# An antibody Fv against ribosomal protein uL29

The target is uL29, a protein of the large ribosomal subunit, from an unclassified Candidatus Blochmannia. Its site is mostly helical, with a few loop residues, and mixes hydrophobic, polar and charged side chains.

Target sequence: MKLRNLYARKKSQELYAEVLSLLSTQVNVRMQIKMGQTNKTHLLKQIRRNIARVKTCLVSKTNSKIRSGHD

Starting Fv: VH: EVQLVESGAEVKKPGSSVKVSCMASGGSLSDYIISWVRQAPGQGLEWMGGILPRGDLTNYAQKFQGRVTITADASTSTVYMELSSLRSEDTAVYYCARGRPTSYFSLRGRGMDVWGQGTTVTVSS VL: QSALTQPASLSGSPGQSITISCSGSSSDMGDFAYVSWYQQHPGKAPKLIIYDVSKRPSGVSDRLSGSKSGTTASLTISGLQAEDEADYYCSSYSYKKLGVFGGGTKLTVL

Predicted complex (target, then binder):
């Protein structure tokens, strides 16, 4: 299953909340790494990718509202 | 079809630790948030913390930070909760519960749809 | 205390409808907080009856419905029956906090 499908049906405000949630998770993981967990670099990369995908979907939702007026 | 089976009841002395297990039957836990929720006698539900076993991602309620540790063993589809420095106020039923995350790497869930049967922990002198 | 406020107890007669409220701060119950409701009978584990504010899991009666306005969520049970007598808990998952529960409501069916 593609990650894009996880966010495609969410409203803009929901996507914004997901960005905030993922940022909070990122802080938490950084703190765990600081406390001696040495093998979490892959998780940080994956979180960053998810944040970017959610932001991309958020922009697409804004553009989709404008474009749906052209149907 | 998925069941969560918890370890048996425990009687503990103040100052000791307890470790409760939560094993999935009929499915995997790797893609779900596993939360620990306790309920003292006659009291409400209290969230303690959770884990997303994919990536060992954890978060703990502030009240339990420093005393609770949640871990996962993917090979046995089991999640563990360890609570240290026990006191009489920790006497409760401890539930594990499964929930679907809102995104691939998030501990933010959409409700706990499968619950373990509960583990009674009694802390007494 | 509990971050989410519920009435401690409510009662209703068979066939009536009742509504259990669940209120919280904007950080706990604001826009796009996921709200769930749990039913717990004595001696049993909680059971999920509402998720995503208003959705029912498979096997949950359509007599139970959920809604949210502002920072207050509501569980409505129509056509009260004896088996509806239980404790009810709301819970929210916001972007800031995970797993916040209300104090619970004891529902008595008279």
């Amino acid at each position: 299953m593609k990650l894009r499908n996880l966010y495609a049906r969410k409203k803009s405000q929901e996507l914004y909340a997901e960005v905030l949630s993922l940022l909070s998770t990122q802080v938490n993981v950084r703190m765990q790494i600081k406390m001696g967990q040495t093998n979490k670099t892959h998780l940080l990369k994956q979180i960053r990718r998810n944040i970017a995908r959610v932001k991309t979907c958020l922009v697409s939702k804004t553009n989709s509202k404008i474009r749906s007026g052209h149907d | 079809e998925v069941q969560l089976v918890e370890s048996g009841a425990e009687v503990k002395k103040p100052g000791s630790s307890v470790k409760v297990s939560c094993m999935a039957s009929g499915g995997s836990l790797s893609d779900y948030i596993i939360s620990w929720v306790r309920q003292a006698p006659g009291q409400g539900l209290e969230w303690m913390g959770g884990i997303l076993p994919r990536g060992d991602l954890t978060n703990y309620a502030q009240k339990f930070q420093g005393r609770v540790t949640i871990t996962a063993d993917a090979s046995t589809s089991t999640v563990y909760m360890e609570l240290s420095s026990l006191r009489s106020e920790d006497t409760a039923v401890y539930y594990c519960a499964r929930g679907r995350p809102t995104s691939y790497f998030s501990l933010r869930g959409r409700g706990m749809d499968v619950w373990g049967q509960g583990t009674t922990v009694t802390v007494s002198s | 205390q509990s971050a989410l406020t519920q009435p401690a107890s409510l009662s209703g007669s068979p066939g009536q409808s009742i509504t259990i409220s669940c209120s919280g701060s904007s950080s706990d119950m604001g826009d796009f907080a996921y709200v769930s409701w749990y039913q717990q009978h004595p001696g049993k584990a909680p059971k999920l009856i509402i998720y995503d504010v208003s959705k029912r899991p498979s096997g949950v009666s359509d007599r139970l419905s959920g809604s949210k306005s502002g920072t207050t969520a509501s569980l409505t049970i129509s056509g009260l029956q004896a088996e509806d007598e239980a404790d009810y808990y709301c819970s929210s998952y916001s972007y800031k906090k995970l797993g916040v529960f209300g104090g619970g409501t004891k529902l008595t069916v008279l």

HC and LC denote the binder's heavy and light chains, each numbered sequentially rather than by an antibody scheme. Every structure, and every verdict on whether a swap helps or harms binding, is computed rather than measured. Each mutant is built on and compared with the template, the best design so far.

## 1. HC R108K, LC Y34S and LC Y95G

HC R108, in CDR-H3, forms a salt bridge with target E18. LC Y34 grazes target K10, E14 and E18, while LC Y95 rests on target L20 and S21. The mutant scores below the template. It yields no reliable pose, so the loss cannot be traced to any contact.

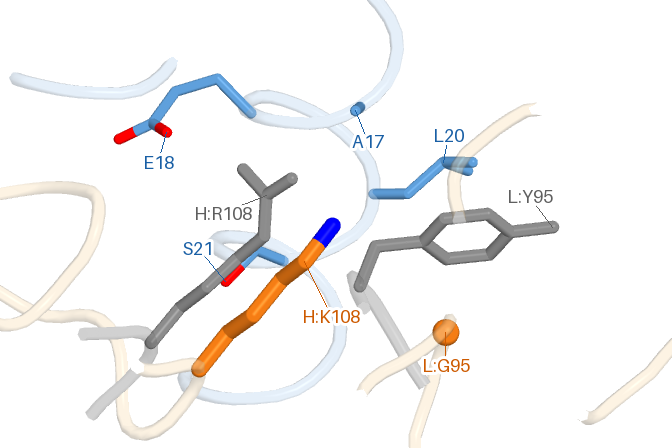
LC Y95G and HC R108K beside target A17, E18, L20 and S21, with old side chains gray, new ones orange and target residues blue. The close-ups each come from a single predicted structure, whose polar contacts are dashed; only those that persist from model to model count as bonds in the text.

## 2. HC G55N

HC G55, in CDR-H2, lies just within reach of target K40 and L43. Asparagine here scores above the template and is carried forward. It only brushes target L43, leaving the gain unexplained by contacts.

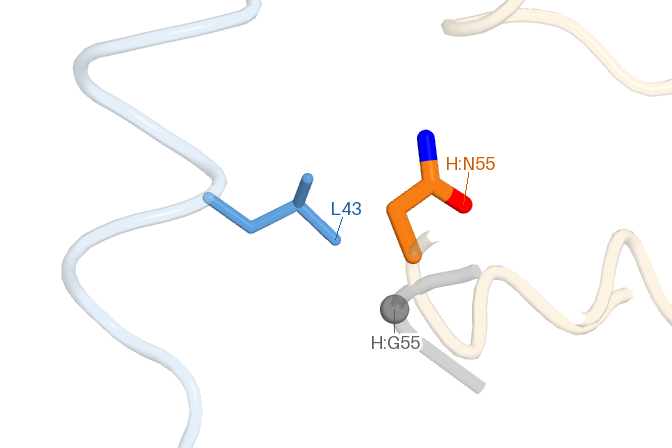
HC G55N beside target L43.

## 3. HC N59Y

HC N59, also in CDR-H2, leans on target N28. This mutant scores above the template and replaces it. The tyrosine packs against target S24, T25 and N28 and hydrogen-bonds to S24. The framework joins in: HC Y60 makes a backbone hydrogen bond to target N28 and rests on Q32, while HC Q65 meets target M31. The ring probably helps by covering more of the helix.

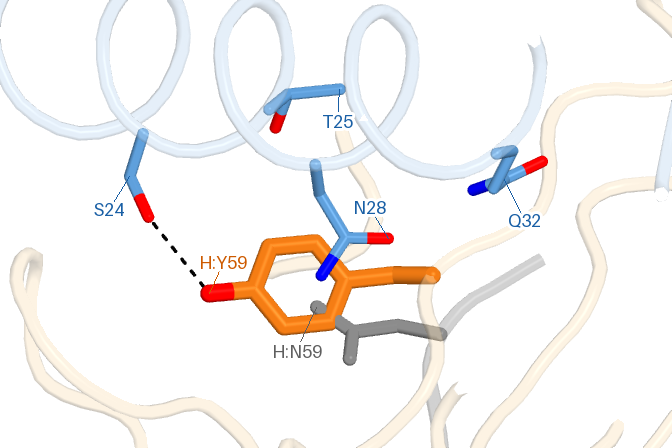
HC N59Y with target S24, T25, N28 and Q32.

## 4. HC R108L

In the current template, HC R108 only skims target A17 and S21. With leucine, the design scores below the template. The new side chain barely reaches target S21, and although backbone hydrogen bonds form elsewhere, HC Y60 loses target N28 and Q32. Removing a positive charge near target E18 may matter even without a steady salt bridge.

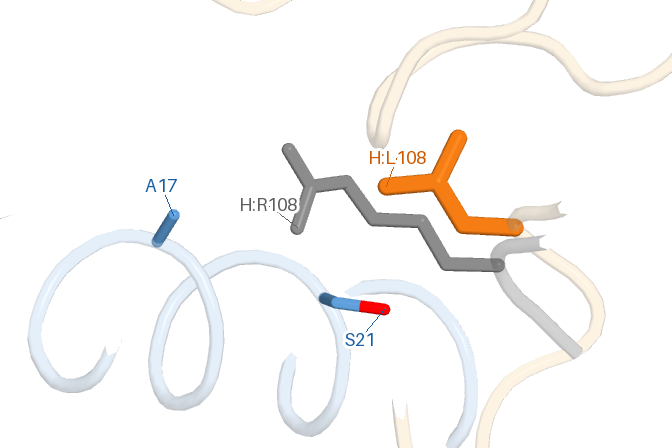
HC R108L near target A17 and S21.

## 5. HC R108N

The same arginine, lightly touching target A17 and S21, becomes a small polar residue. The result scores below the template. Asparagine finds no lasting contact, and HC Y59 and Y60 lose their hydrogen bonds to target S24 and N28. Polarity alone apparently cannot replace arginine's reach and charge.

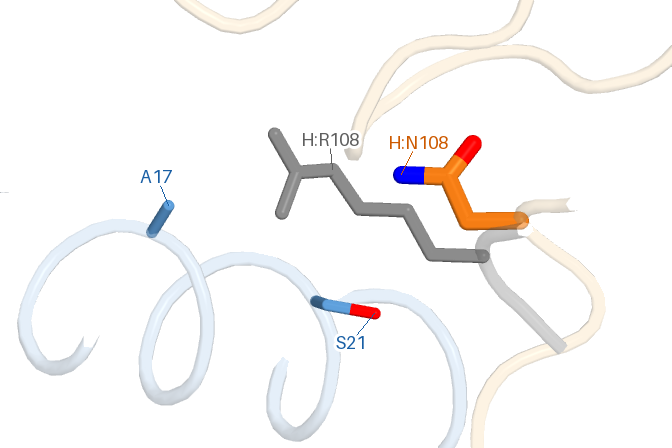
HC R108N near target A17 and S21.

## 6. HC Y59F, HC R108E and LC F32D

HC Y59 bonds to target S24 and covers S24, T25 and N28, and HC R108 skims target A17 and S21. LC F32, in CDR-L1, lies against target Q13, Y16 and A17. Together the swaps score below the template.

HC F59 keeps target T25 and N28 but has no hydroxyl for S24. HC E108 hydrogen-bonds to target S21, while LC D32 disengages. Lost aromatic packing and added negative charge near target E18 are both plausible costs.

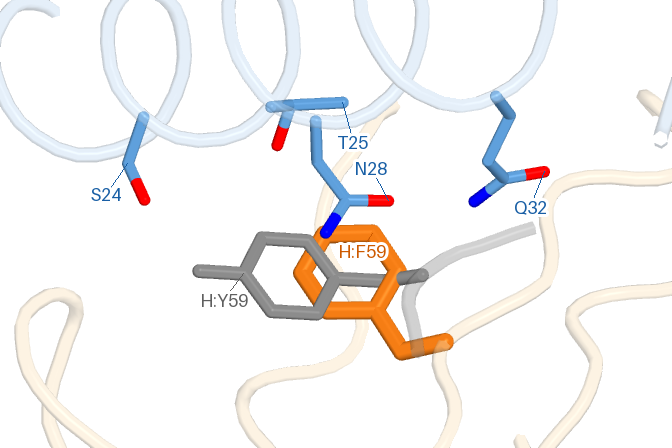
HC Y59F with target S24, T25, N28 and Q32.

## 7. HC L107I, HC R110Y and LC Y93N

None of these residues, two in CDR-H3 and one in CDR-L3, touches the target consistently. The mutant scores above the template, and all three swaps are kept.

HC I107 now grazes target T25 and HC Y110 grazes target K10, while LC N93 stays clear. HC T102 takes over from HC S103 in hydrogen-bonding to target E18, and HC S103 settles on target Y7. The benefit may come indirectly from loop positioning, and no single swap can be credited.

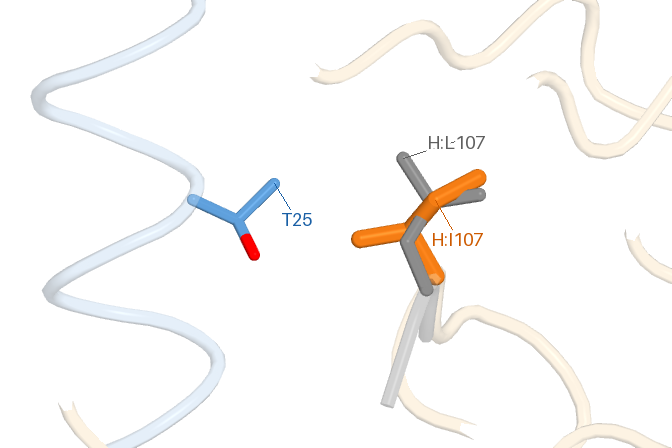
HC L107I beside target T25.

## 8. HC S103N, HC I107Q and LC Y95N

HC S103 rests on target Y7, HC I107 grazes target T25, and LC Y95 covers target L20 and S21. This combination scores far below the template.

HC N103 adds packing on target L22 and a hydrogen bond to E18, HC Q107 still grazes target T25, and LC N95 retains only target L20. Meanwhile HC Y59 and Y60 lose their bonds to target S24 and N28. Local gains seem to come at the expense of the wider fit.

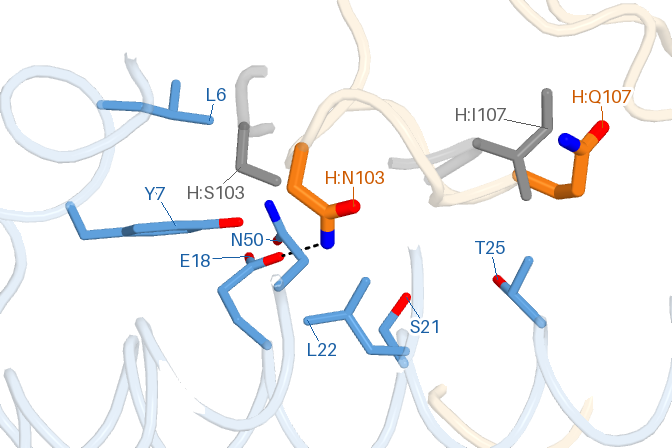
HC S103N and HC I107Q among target L6, Y7, E18, S21, L22, T25 and N50.

## 9. HC-adjacent CDR-L3: LC K96H

LC K96 makes a backbone hydrogen bond to target S24. Histidine scores far below the template. The bond disappears, leaving a faint touch, and HC Y59 loses its hold on target S24 and T25. A side chain can influence a backbone contact, and the ring may unsettle this spot where both chains meet the helix.

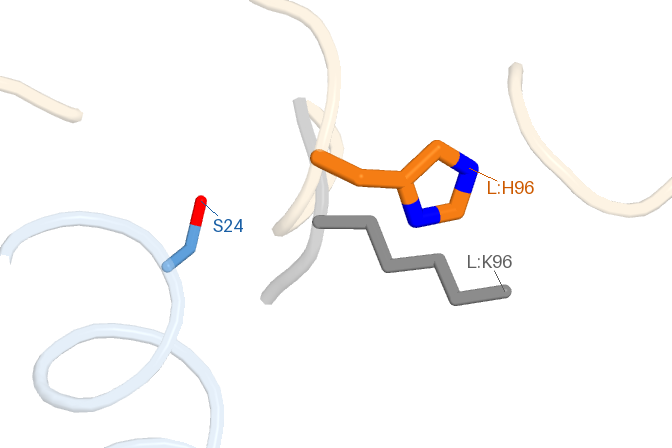
LC K96H beside target S24.

## 10. HC L57S, HC F105V and HC R108Y

HC L57 packs against target T25, and HC F105 against target Q46, I47 and N50. HC R108 now pairs with target E18 and rests on S21. The mutant scores far below the template. No dependable pose emerges, though shrinking two hydrophobic side chains while removing a salt bridge is a likely cause.

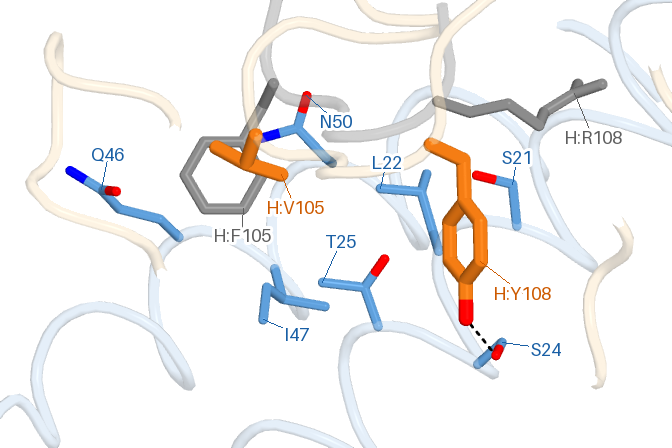
HC F105V and HC R108Y with target S21, L22, S24, T25, Q46, I47 and N50.

## 11. HC T58K, HC T102L and LC Y95F

HC T58 holds target Q32 through backbone and side-chain hydrogen bonds. HC T102 bonds to target E18 and, through the backbone, to K10, while LC Y95 covers target L20 and S21. These swaps score far below the template.

HC K58 keeps only the backbone bond, and HC L102 loses its partners. LC F95 preserves the packing and adds a backbone bond to target S24, so the lost threonine hydroxyls are the likelier explanation.

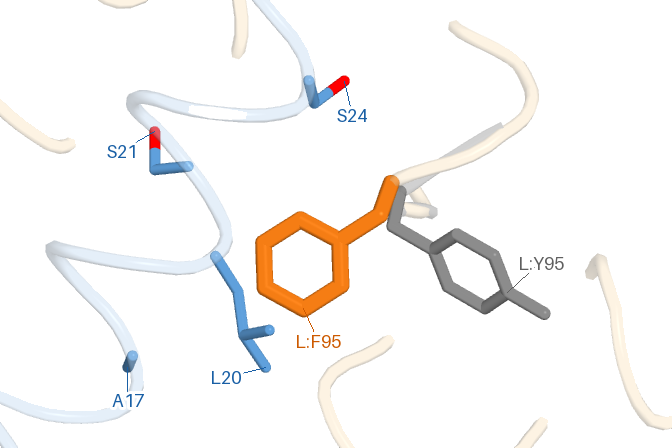
LC Y95F with target A17, L20, S21 and S24, the old binder laid onto the new pose.

## 12. HC L57A, HC Y59I and HC F105H

HC L57 and Y59 both lie on target T25, with the tyrosine also engaging target S24 and N28. HC F105 meets target Q46, I47 and N50. Scoring far below the template, the mutant has no trustworthy pose. Reduced hydrophobic coverage at several points may be responsible.

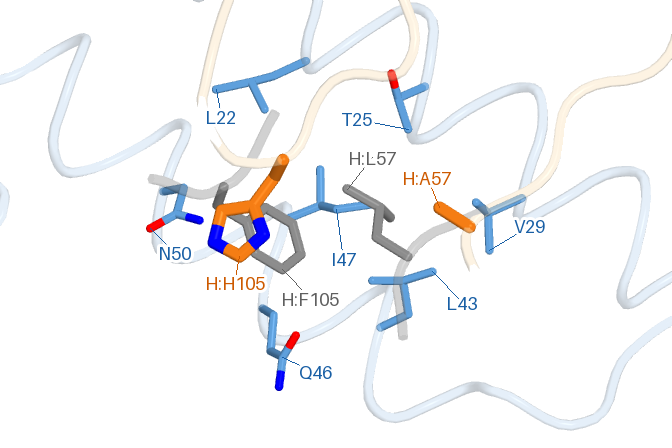
HC F105H and HC L57A with target L22, T25, V29, L43, Q46, I47 and N50.

## 13. HC G109E

HC G109, in CDR-H3, has no regular target partner. Glutamate scores below the template. It makes no steady contact either, yet HC Y59 and Y60 lose their bonds to target S24 and N28. The loop may need glycine's flexibility or tolerate the charge poorly.

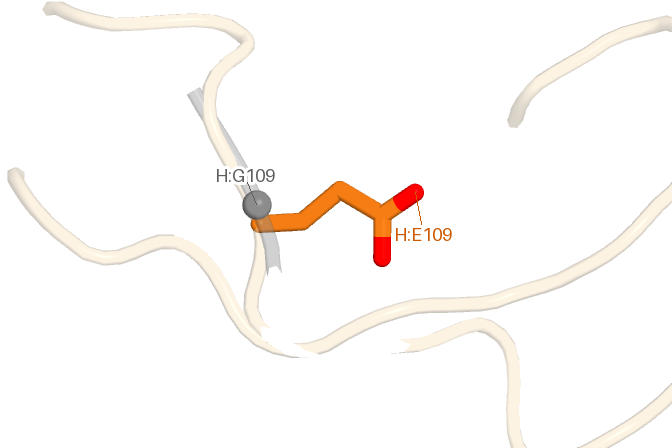
HC G109E, with no target residue close enough to be drawn.

## 14. HC Y104G, LC Y34V and LC Y95T

HC Y104 rests on target L3, LC Y34 brushes target K10, E14 and E18, and LC Y95 covers target L20 and S21. The mutant scores above the template and takes its place.

HC G104 barely reaches target L3 and L6, LC V34 makes no steady contact, and LC T95 packs on target A17 and L20. HC S103 gains a hydrogen bond to target E18, HC F105 reaches target L22, and LC F32 reaches target L20. Removing three bulky rings may let their neighbors sit closer, though the contributions cannot be separated.

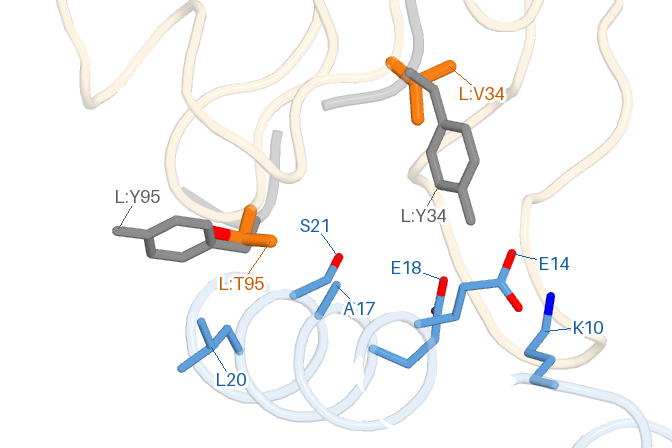
LC Y95T and LC Y34V with target K10, E14, A17, E18, L20 and S21.

## 15. HC D56Q, HC R108S and LC F32L

HC D56 engages target K40 by a salt bridge, a backbone hydrogen bond and packing. HC R108 pairs with target E18, and LC F32 spans target Q13, Y16, A17 and L20. The trio scores far below the template.

HC Q56 retains only packing, HC S108 merely grazes target S21, and LC L32 covers just target Q13 and A17. Losing both salt bridges and part of the hydrophobic patch probably accounts for the drop.

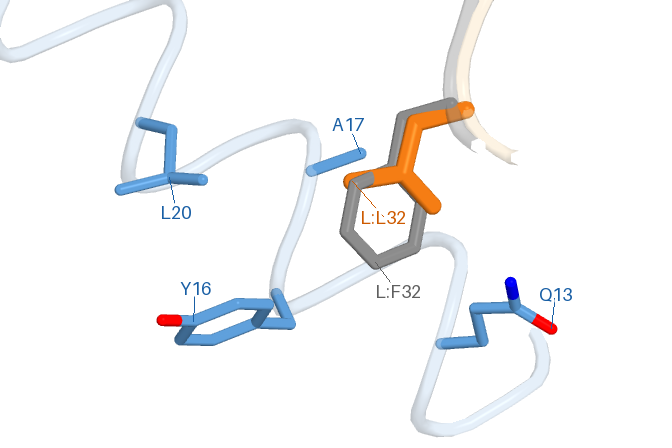
LC F32L with target Q13, Y16, A17 and L20.

## 16. HC T102N, HC S103R and LC T95H

HC T102 and S103 both hydrogen-bond to target E18, the threonine also making a backbone bond to target K10. LC T95 sits on target A17 and L20. The design scores far below the template.

The pose shifts: HC N102 disengages, HC R103 lies on target L6 instead of pairing with E18, and LC H95 covers target L20 and S21. HC L57 and Y59 both leave target T25. The larger side chains may not fit the previous arrangement.

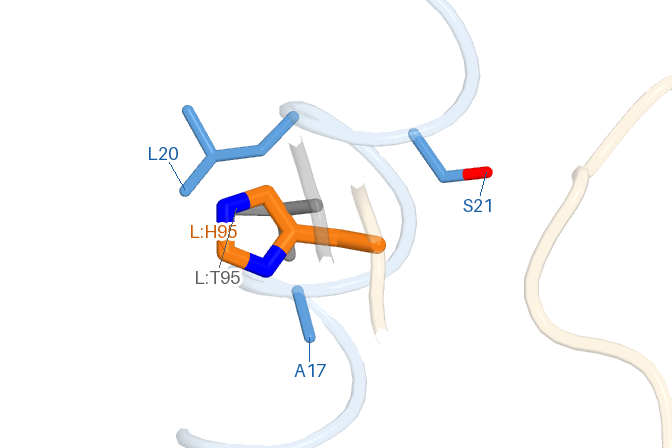
LC T95H with target A17, L20 and S21.

## 17. HC Y59H

HC Y59 hydrogen-bonds to target S24 and packs on T25 and N28. Histidine scores about level with the template, which is retained. It preserves the packing and bonds to target T25 and N28 instead. A ring able to hydrogen-bond seems to matter more than the particular partner.

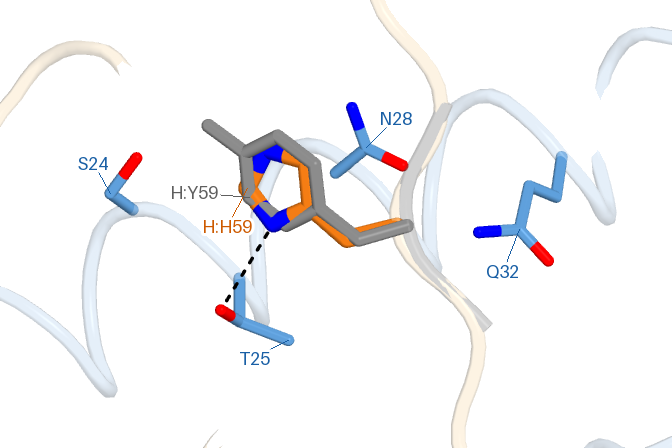
HC Y59H with target S24, T25, N28 and Q32.

## What the target wants

The best design is mutant 14, carrying HC G55N, N59Y, Y104G, L107I and R110Y with LC Y34V, Y93N and Y95T. It scores far above the starting Fv, and its interface is predicted with moderate confidence.

Final Fv: VH: EVQLVESGAEVKKPGSSVKVSCMASGGSLSDYIISWVRQAPGQGLEWMGGILPRNDLTYYAQKFQGRVTITADASTSTVYMELSSLRSEDTAVYYCARGRPTSGFSIRGYGMDVWGQGTTVTVSS VL: QSALTQPASLSGSPGQSITISCSGSSSDMGDFAVVSWYQQHPGKAPKLIIYDVSKRPSGVSDRLSGSKSGTTASLTISGLQAEDEADYYCSSNSTKKLGVFGGGTKLTVL

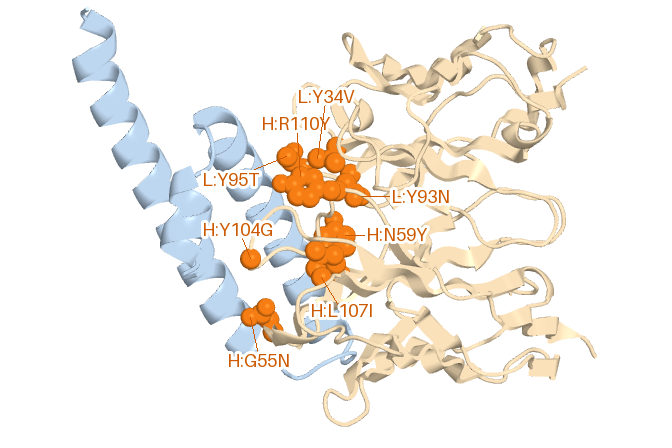
The final complex, with the target pale blue, the binder pale orange and side chains that differ from the start as orange spheres.

The predictions favor a polar ring, tyrosine or histidine, at HC 59 against target T25 and N28. Around it, HC L57 packs on target T25, HC T58 bonds to target Q32, and framework residues HC Y60, Q65 and V68 extend the interface toward target M31, M35 and Q37. Single swaps also support asparagine at HC 55, arginine at HC 108, glycine at HC 109 and lysine at LC 96.

Other preferences rest on combined swaps and are less certain. Target E18 appears to want the small hydroxyl side chains of HC T102 and S103 alongside HC R108, and target K40 an acid at HC 56. Phenylalanine suits HC 105, against target L22, Q46, I47 and N50, and LC 32, against target Q13, Y16, A17 and L20. Small residues are accommodated together at HC 104, LC 34 and LC 95.

The predictions argue against removing either salt bridge, trimming the two phenylalanines, or accepting a local contact that loosens the hold on the target helix from S24 to Q32.